Mutations in a minibinder against a leucine-rich repeat variant

The starting design is an 84-residue minibinder that rests its first and third helices against its target, a leucine-rich repeat variant from a marine sediment metagenome. All structures and outcomes described here are computed predictions, not experimental measurements.

Target sequence: MYDTPCPGRNRKPRLDYEELKMQIALGTLPPEYIRAQVHDPEVLDRLANLPDEEVRTAVAVHPKVRLDTLLRLVEDPTTSTPLLVLLAAHSKMTKEVLFKLAEHKDPRVSEEAKGVLFIRSKGHINIQDD

Starting design: MDDDEESYRSYIWNNLLFKATVIAVRLIMHYPDEEAREIFKERVDELLDSTGLSDDEKEFLKKFFLKKFEMYLDLMREEFRKKQ

A model of the two together, with the target as the first chain:
Amino acid sequence: MYDTPCPGRNRKPRLDYEELKMQIALGTLPPEYIRAQVHDPEVLDRLANLPDEEVRTAVAVHPKVRLDTLLRLVEDPTTSTPLLVLLAAHSKMTKEVLFKLAEHKDPRVSEEAKGVLFIRSKGHINIQDD
Amino acid sequence: MDDDEESYRSYIWNNLLFKATVIAVRLIMHYPDEEAREIFKERVDELLDSTGLSDDEKEFLKKFFLKKFEMYLDLMREEFRKKQ
Repeated sequence: MYDTPCPGRNRKPRLDYEELKMQIALGTLPPEYIRAQVHDPEVLDRLANLPDEEVRTAVAVHPKVRLDTLLRLVEDPTTSTPLLVLLAAHSKMTKEVLFKLAEHKDPRVSEEAKGVLFIRSKGHINIQDD
Repeated sequence: MDDDEESYRSYIWNNLLFKATVIAVRLIMHYPDEEAREIFKERVDELLDSTGLSDDEKEFLKKFFLKKFEMYLDLMREEFRKKQ
């Protein structure tokens, strides 16, 4: 009986970084590909350098993203305000960075960082009797 | 010890906060405002119902996440207009 290869054993390898970069530039990368098929943290780190906000956001929310990739995005002056607010809310983000973001000039970033610090410091909140 | 329980609770709330943020951002990227808002309300209910949190905690977090959704909506729509 001829054995049909199982998916993932003898399948064509996943796109490498250069192929990903090409398809992102052409607008042909399938939706959700980064979340579903990119598993190498080094590839995620390289993708975070591309000037594509949707790609950077997909990297930032990826379960395998490294902390150092997230920290570089926070420090990058080209990072958009919505992405900064997302990074402040990231579960891996450090308190040290959150304290710095709480002093950010844009109140939408600083208020997000303060809110995150509040949630982390209490974990339980007395519900006010209003 | 109480500190251990508070650390566990803080961990749970922090993860819920991040999950709700990811849901909000993805919906705003892919749907018009009203559709994203309605789907978000449903997803937040599902997220909170999957927890063992008290009804008071769920109600507080639901209000918090809905306010956060509106902030993200305003930010991302403003950013989209700048690209136009």

On binder helix 1, Trp13, Leu17, Phe18, Thr21 and Val22 cover a largely nonpolar surface that includes target Val61, Leu86, Ala89, Val116 and Ile119, while binder Glu6, Ser10 and Asn14 supply hydrogen bonds. On helix 3, Phe64 meets target Ile119, and binder Tyr72 and Leu75 lie against target Val85. Binder Lys68 and Glu78 form salt bridges with target Glu112 and Arg108, respectively. All mutations are in the binder, and each trial is made from, and compared with, the best design so far.

1. E6D+E79Q. Binder Glu6 hydrogen-bonds to target His124, and binder Glu79 touches target Pro82 near the like-charged Glu53. The calculation is about neutral on the pair, which is not kept. The shorter Asp6 loses the histidine, while the uncharged Gln79 still touches the proline. Relief of repulsion may offset the lost bond, or both may matter little.

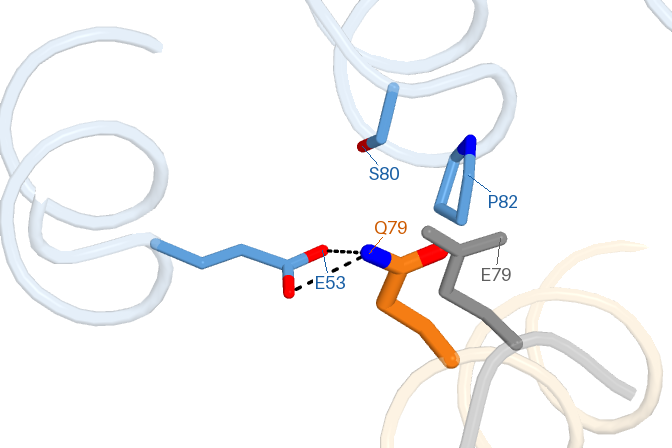
E79Q near target Glu53 and Pro82, with the old side chain in gray, the new one in orange and target residues in blue. The close-ups each come from a single predicted structure, whose polar contacts are dashed; the discussion ignores those that don't recur across predictions.

2. F18M+V25I. On helix 1, Phe18 lies against target Val61, His90 and Ser91, while binder Val25 grazes target Thr57. The pair is disfavored by the calculation and is dropped. Neither new side chain can be placed reliably. Flexible methionine may be a poor substitute for a broad, rigid ring, although Ile25 could also be responsible.

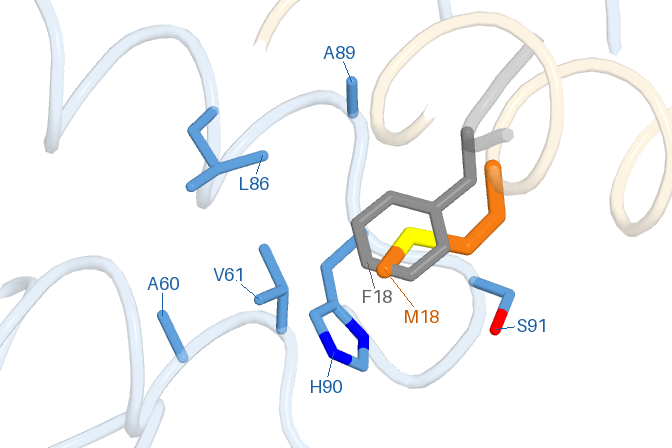
F18M beside target Val61, His90 and Ser91.

3. L17F+F18K. Binder Leu17 contacts target Val116, and its neighbor Phe18 covers target Val61, His90 and Ser91. The calculation strongly disfavors this variant, and the starting design stands. The modelled placement is too uncertain to assign contacts. Burying a lysine charge against a partly nonpolar patch is a plausible cost, as is crowding by the larger Phe17.

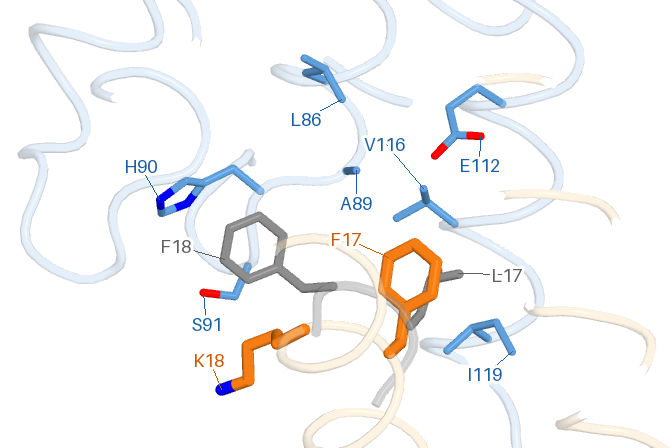
L17F+F18K with target His90, Ser91, Val116 and Ile119.

4. Y72H+L75I. On helix 3, Tyr72 contacts target Val85 and Leu86 and hydrogen-bonds to their backbone. Binder Leu75 sits among target Thr81, Pro82, Val85 and Arg108. The result is essentially unchanged, and neither mutation is retained. His72 keeps only the valine contact, which Ile75 gives up, suggesting that the tyrosine's backbone bonds are dispensable.

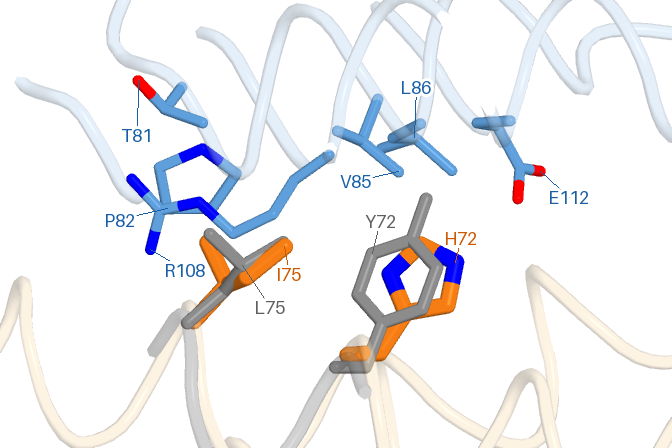
Y72H+L75I with target Thr81, Pro82, Val85, Leu86 and Arg108.

5. W13L+Y72W. Binder Trp13 rests on target Ile119 and Gly123, and binder Tyr72 on target Val85 and Leu86. The calculation shows no clear preference, so the pair is set aside. Leu13 shifts to target His124 and Ile125, and Trp72 adds target Pro82 but lacks the hydrogen bonds. Binder Leu17 and Met71 lose contacts, so packing seems to be redistributed without net gain.

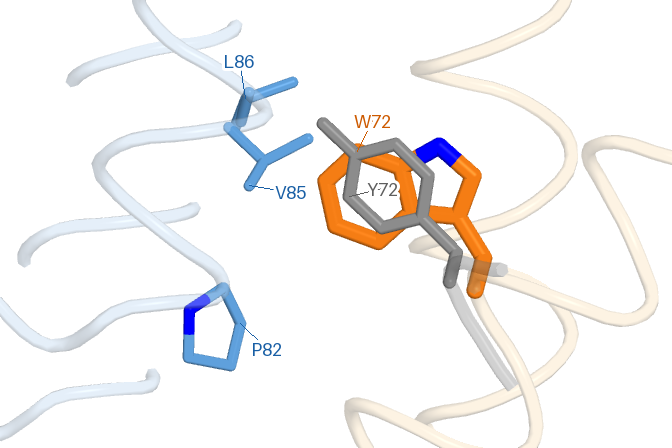
Y72W beside target Pro82, Val85 and Leu86.

6. R9E+N15V. On helix 1, Arg9 has no persistent partner, and Asn15 only brushes target Ser91. The variant comes out about level and is not adopted. Glu9 skims target Gly123 and His124, and Val15 makes no lasting contact. Both positions are probably too peripheral here for charge reversal or lost polarity to matter much.

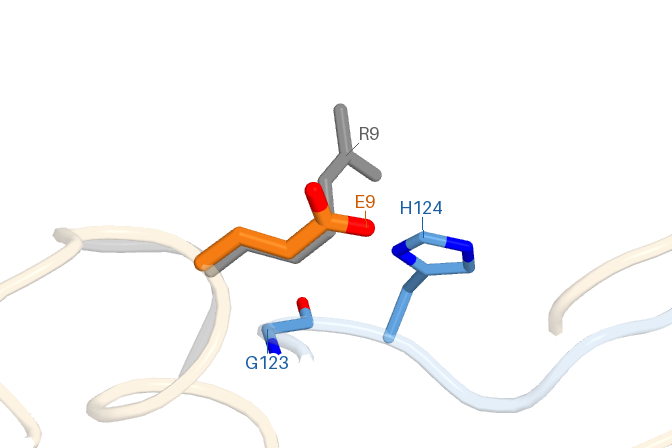
R9E near target Gly123 and His124.

7. S10A+R26T. Binder Ser10 hydrogen-bonds to the backbone of target Arg120, and binder Arg26 lies close to another positive residue, target Arg35. Neither favored nor disfavored by the calculation, the pair is left behind. Ala10 lacks the bonding hydroxyl, Thr26 withdraws from the target, and binder Phe60 loses target Ile127. Reduced repulsion could be balancing these losses.

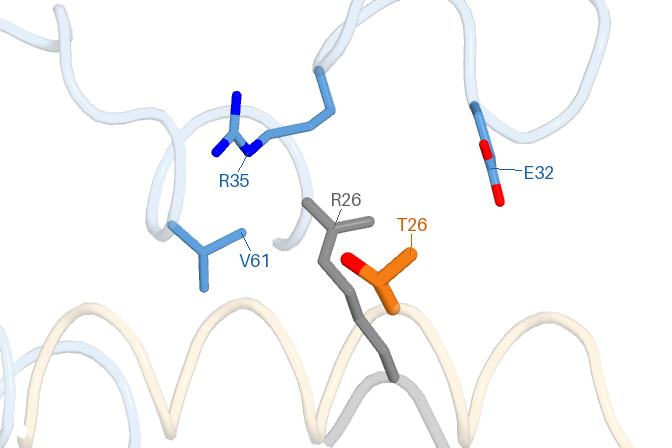
R26T with target Glu32, Arg35 and Val61.

8. N14P+K68M. Binder Asn14 hydrogen-bonds to target Arg120 and the backbone of target Ser91, while binder Lys68 pairs with target Glu112. The prediction hardly moves, and the mutations are not kept. Pro14 still touches the arginine, Met68 only grazes the glutamate, and binder Met71 gains target Arg108 and Glu112. That packing may compensate for the lost polar interactions, though the tolerance is surprising because proline usually strains a helix.

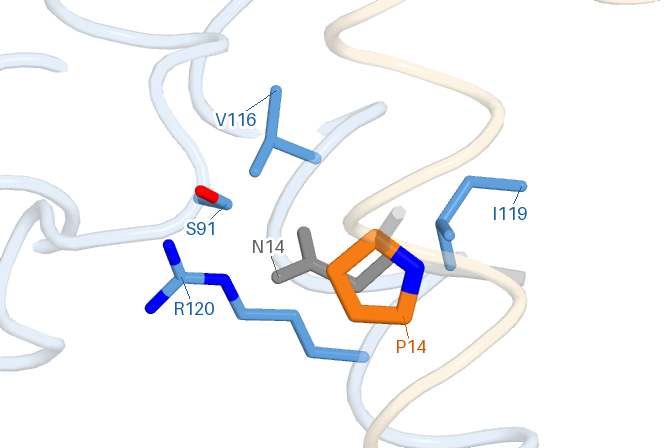
N14P among target Ser91, Val116, Ile119 and Arg120.

9. F64I+M76K. On helix 3, Phe64 leans on target Ile119, and binder Met76 on target Pro82. This combination is disfavored by the calculation and discarded. Ile64 makes only glancing contact with target Ile125, and Lys76 finds no stable partner. Lost nonpolar packing at either site probably outweighs a new hydrogen bond from binder Arg9 to target His124.

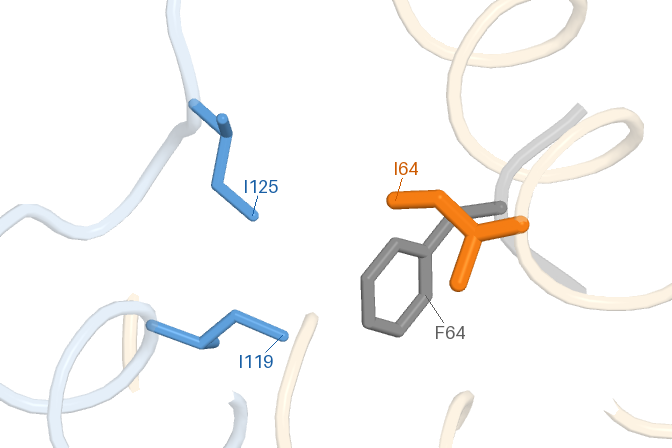
F64I near target Ile119 and Ile125.

10. W13I+H30K. Binder Trp13 covers target Ile119 and Gly123, whereas binder His30 makes no consistent contact. The outcome is close to a tie, so the starting design remains. Ile13 holds on to target Ile119, and Lys30 stays unengaged. As with leucine earlier, a smaller nonpolar side chain appears sufficient at position 13.

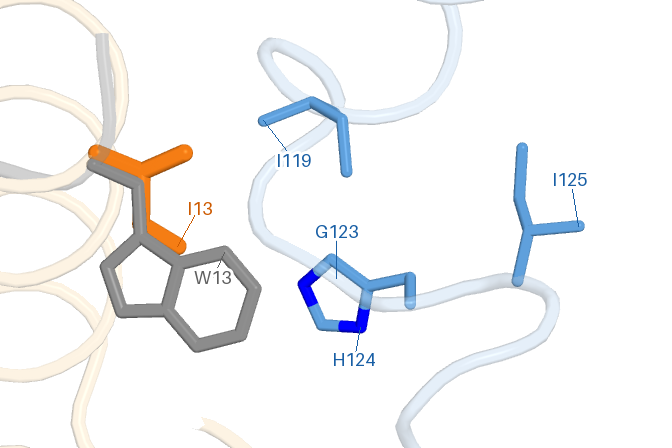
W13I beside target Ile119 and Gly123.

11. S10P+L75Y. Binder Ser10 bonds to the backbone of target Arg120, and binder Leu75 contacts target Thr81, Pro82, Val85 and Arg108. The calculation is largely indifferent, and the pair is not carried forward. Pro10 loses the serine's bond, while Tyr75 lies along target Arg108 and hydrogen-bonds to it through its own backbone. Binder Glu78 loses its salt bridge, but binder Phe18 and Val25 gain packing, so the effects may cancel.

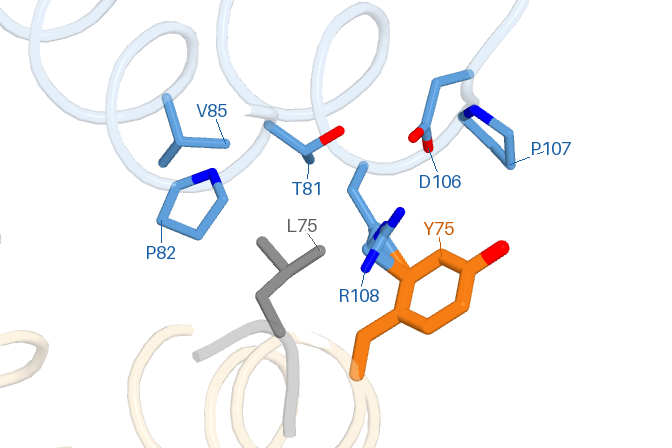
L75Y with target Thr81, Pro82, Val85 and Arg108.

12. V25F+F64Y. Binder Val25 scarcely reaches target Thr57, and binder Phe64 rests on target Ile119. The pair is strongly favored by the calculation and gives the best design so far. Phe25 lies against target Pro82 and Leu86. Tyr64 keeps the isoleucine contact, touches target Gly115 and hydrogen-bonds to its backbone, which has no side chain to shield it. Elsewhere, binder Tyr72 gains packing against target Glu112, and binder Glu79 a salt bridge with target Arg108. The ring at position 25 probably covers nonpolar surface that valine reaches poorly, but the contributions of the two mutations cannot be separated.

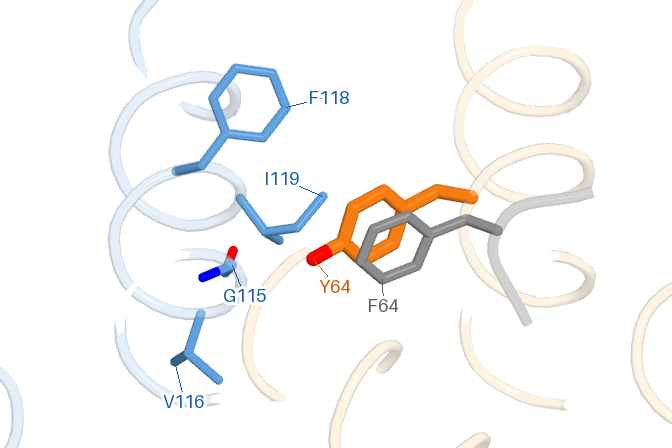
F64Y among target Gly115, Val116, Phe118 and Ile119.

13. T21S+Y72K. Binder Thr21 now sits on target Ala89, and binder Tyr72 contacts target Val85 and Glu112, hydrogen-bonding to the latter. The calculation disfavors the change, which is dropped. Ser21 makes only marginal contacts, and Lys72 forms a salt bridge with the glutamate but leaves the valine. Binder Glu79 also loses its salt bridge. The new charge pair may not repay the packing lost with the threonine methyl and tyrosine ring.

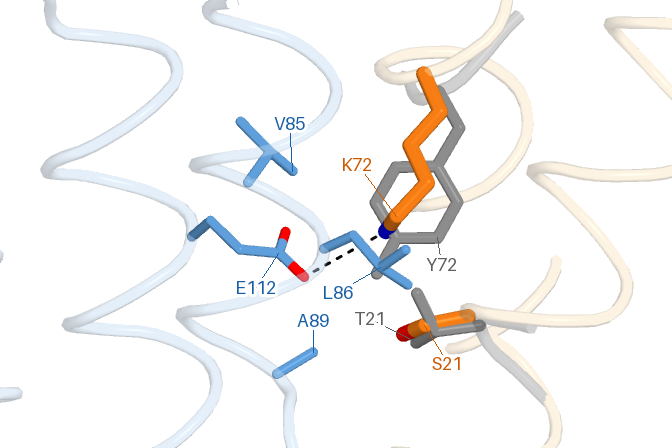
T21S+Y72K with target Val85, Leu86, Ala89 and Glu112.

14. F25Y+K82E. Binder Phe25 covers target Pro82 and Leu86, and binder Lys82 lies near the like-charged target Arg108. No appreciable difference emerges, and neither mutation is kept. Tyr25 preserves the packing and hydrogen-bonds to the proline's backbone, while Glu82 has no regular partner. The ring seems to be what counts, perhaps because the new bond only replaces those the hydroxyl would make with water.

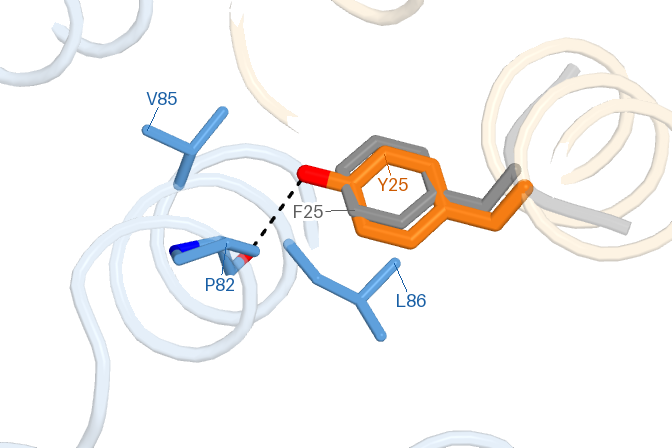
F25Y beside target Pro82, Val85 and Leu86.

15. N14T+N15Q. Binder Asn14 hydrogen-bonds to target Arg120 and the backbone of target Ser91, a residue that binder Asn15 lightly touches. This variant is favored by the calculation and becomes the best design so far. Thr14 fits against both target residues without those bonds, Gln15 remains marginal, and binder Met76 regains target Pro82. Threonine may fit with less polar surface to bury, but the contacts do not clearly explain the gain or assign it to either mutation.

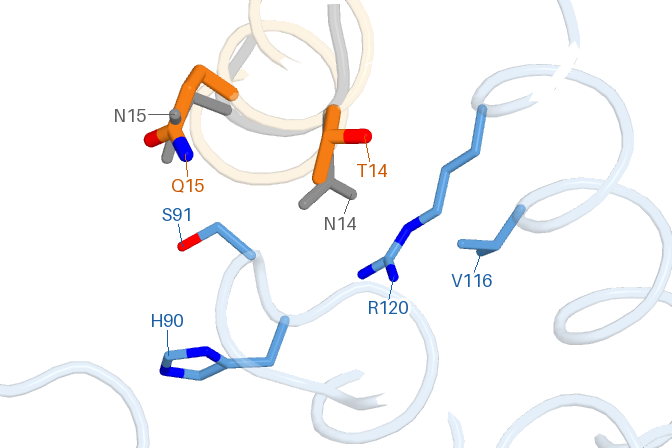
N14T+N15Q with target His90, Ser91, Val116 and Arg120.

16. M1S+Y72H. Binder Met1, at the chain's start, has no lasting target contact. Binder Tyr72 touches target Val85 and bonds to target Glu112. The calculation finds little to choose between the designs, so the pair is not retained. Ser1 stays free, and His72 keeps the hydrogen bond without the packing, while binder Phe18 gains target Ala89. Histidine again appears an adequate substitute.

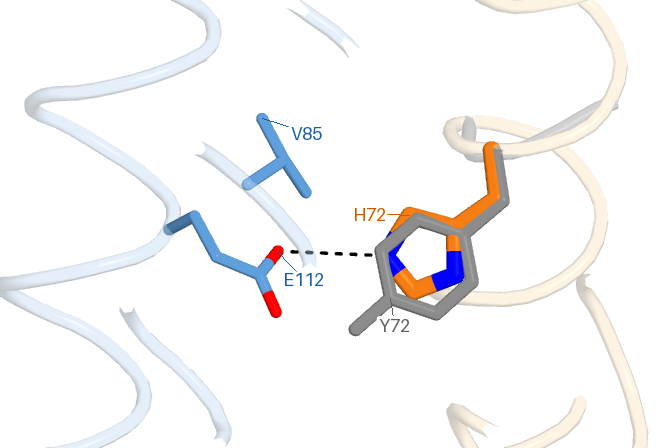
Y72H near target Val85 and Glu112.

17. T21S+A24S. Binder Thr21 contacts target Ala89, while binder Ala24 does not regularly meet the target. The pair is disfavored by the calculation and is not adopted. Ser21 merely brushes target Leu86 and Ala89, Ser24 remains unengaged, and binder Phe60 loses target Phe118. A second setback involving T21S suggests that the threonine methyl matters, although that mutation is never tested alone and Ser24 could weaken the helix.

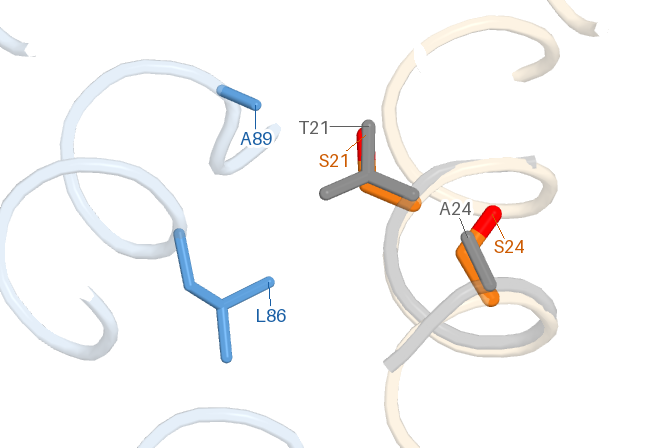
T21S+A24S near target Leu86 and Ala89.

The best design overall comes from trial 15 and carries N14T+N15Q+V25F+F64Y. It is strongly favored by the calculation over the starting design, and its interface is predicted with confidence.

Final design: MDDDEESYRSYIWTQLLFKATVIAFRLIMHYPDEEAREIFKERVDELLDSTGLSDDEKEFLKKYFLKKFEMYLDLMREEFRKKQ

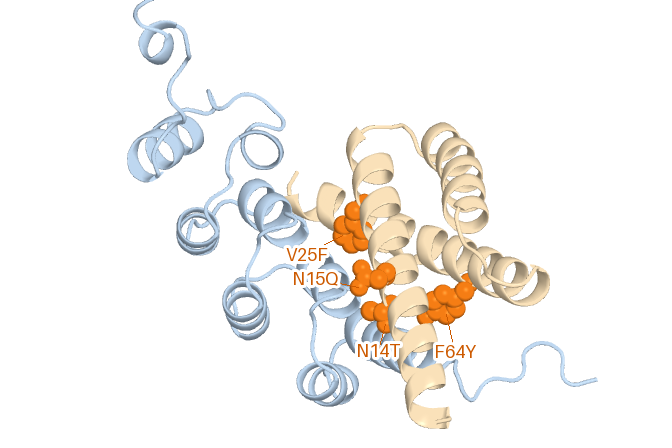
The final complex, with the target in pale blue, the binder in pale orange and side chains that differ from the start as orange spheres.

Against this target, the predictions favor close nonpolar packing from both contacting helices. On binder helix 1, they favor an aromatic ring at position 25 over target Pro82 and Leu86, phenylalanine at 18 against target His90 and Ser91, and threonine at 21 against target Ala89. Binder Thr14 and Gln15 are favored together, and position 13 accepts nonpolar side chains of different sizes.

On helix 3, Tyr64 beside target Ile119 is favored in combination with binder Phe25, although its hydrogen bond to target Gly115 is absent from the final model. Binder position 72 accepts tyrosine, histidine or tryptophan, while binder Leu75 and Met76 cover the surface around target Pro82.

The predictions argue against giving up the rings at binder positions 18 and 64, trimming Thr21 to serine, or placing lysine at 18, 72 or 76, though each inference rests on paired mutations. Variants that remove like-charge neighbors bring no clear computed gain, and several hydrogen bonds prove expendable, so predicted binding appears to depend more on filling the target's nonpolar patches than on any single polar interaction.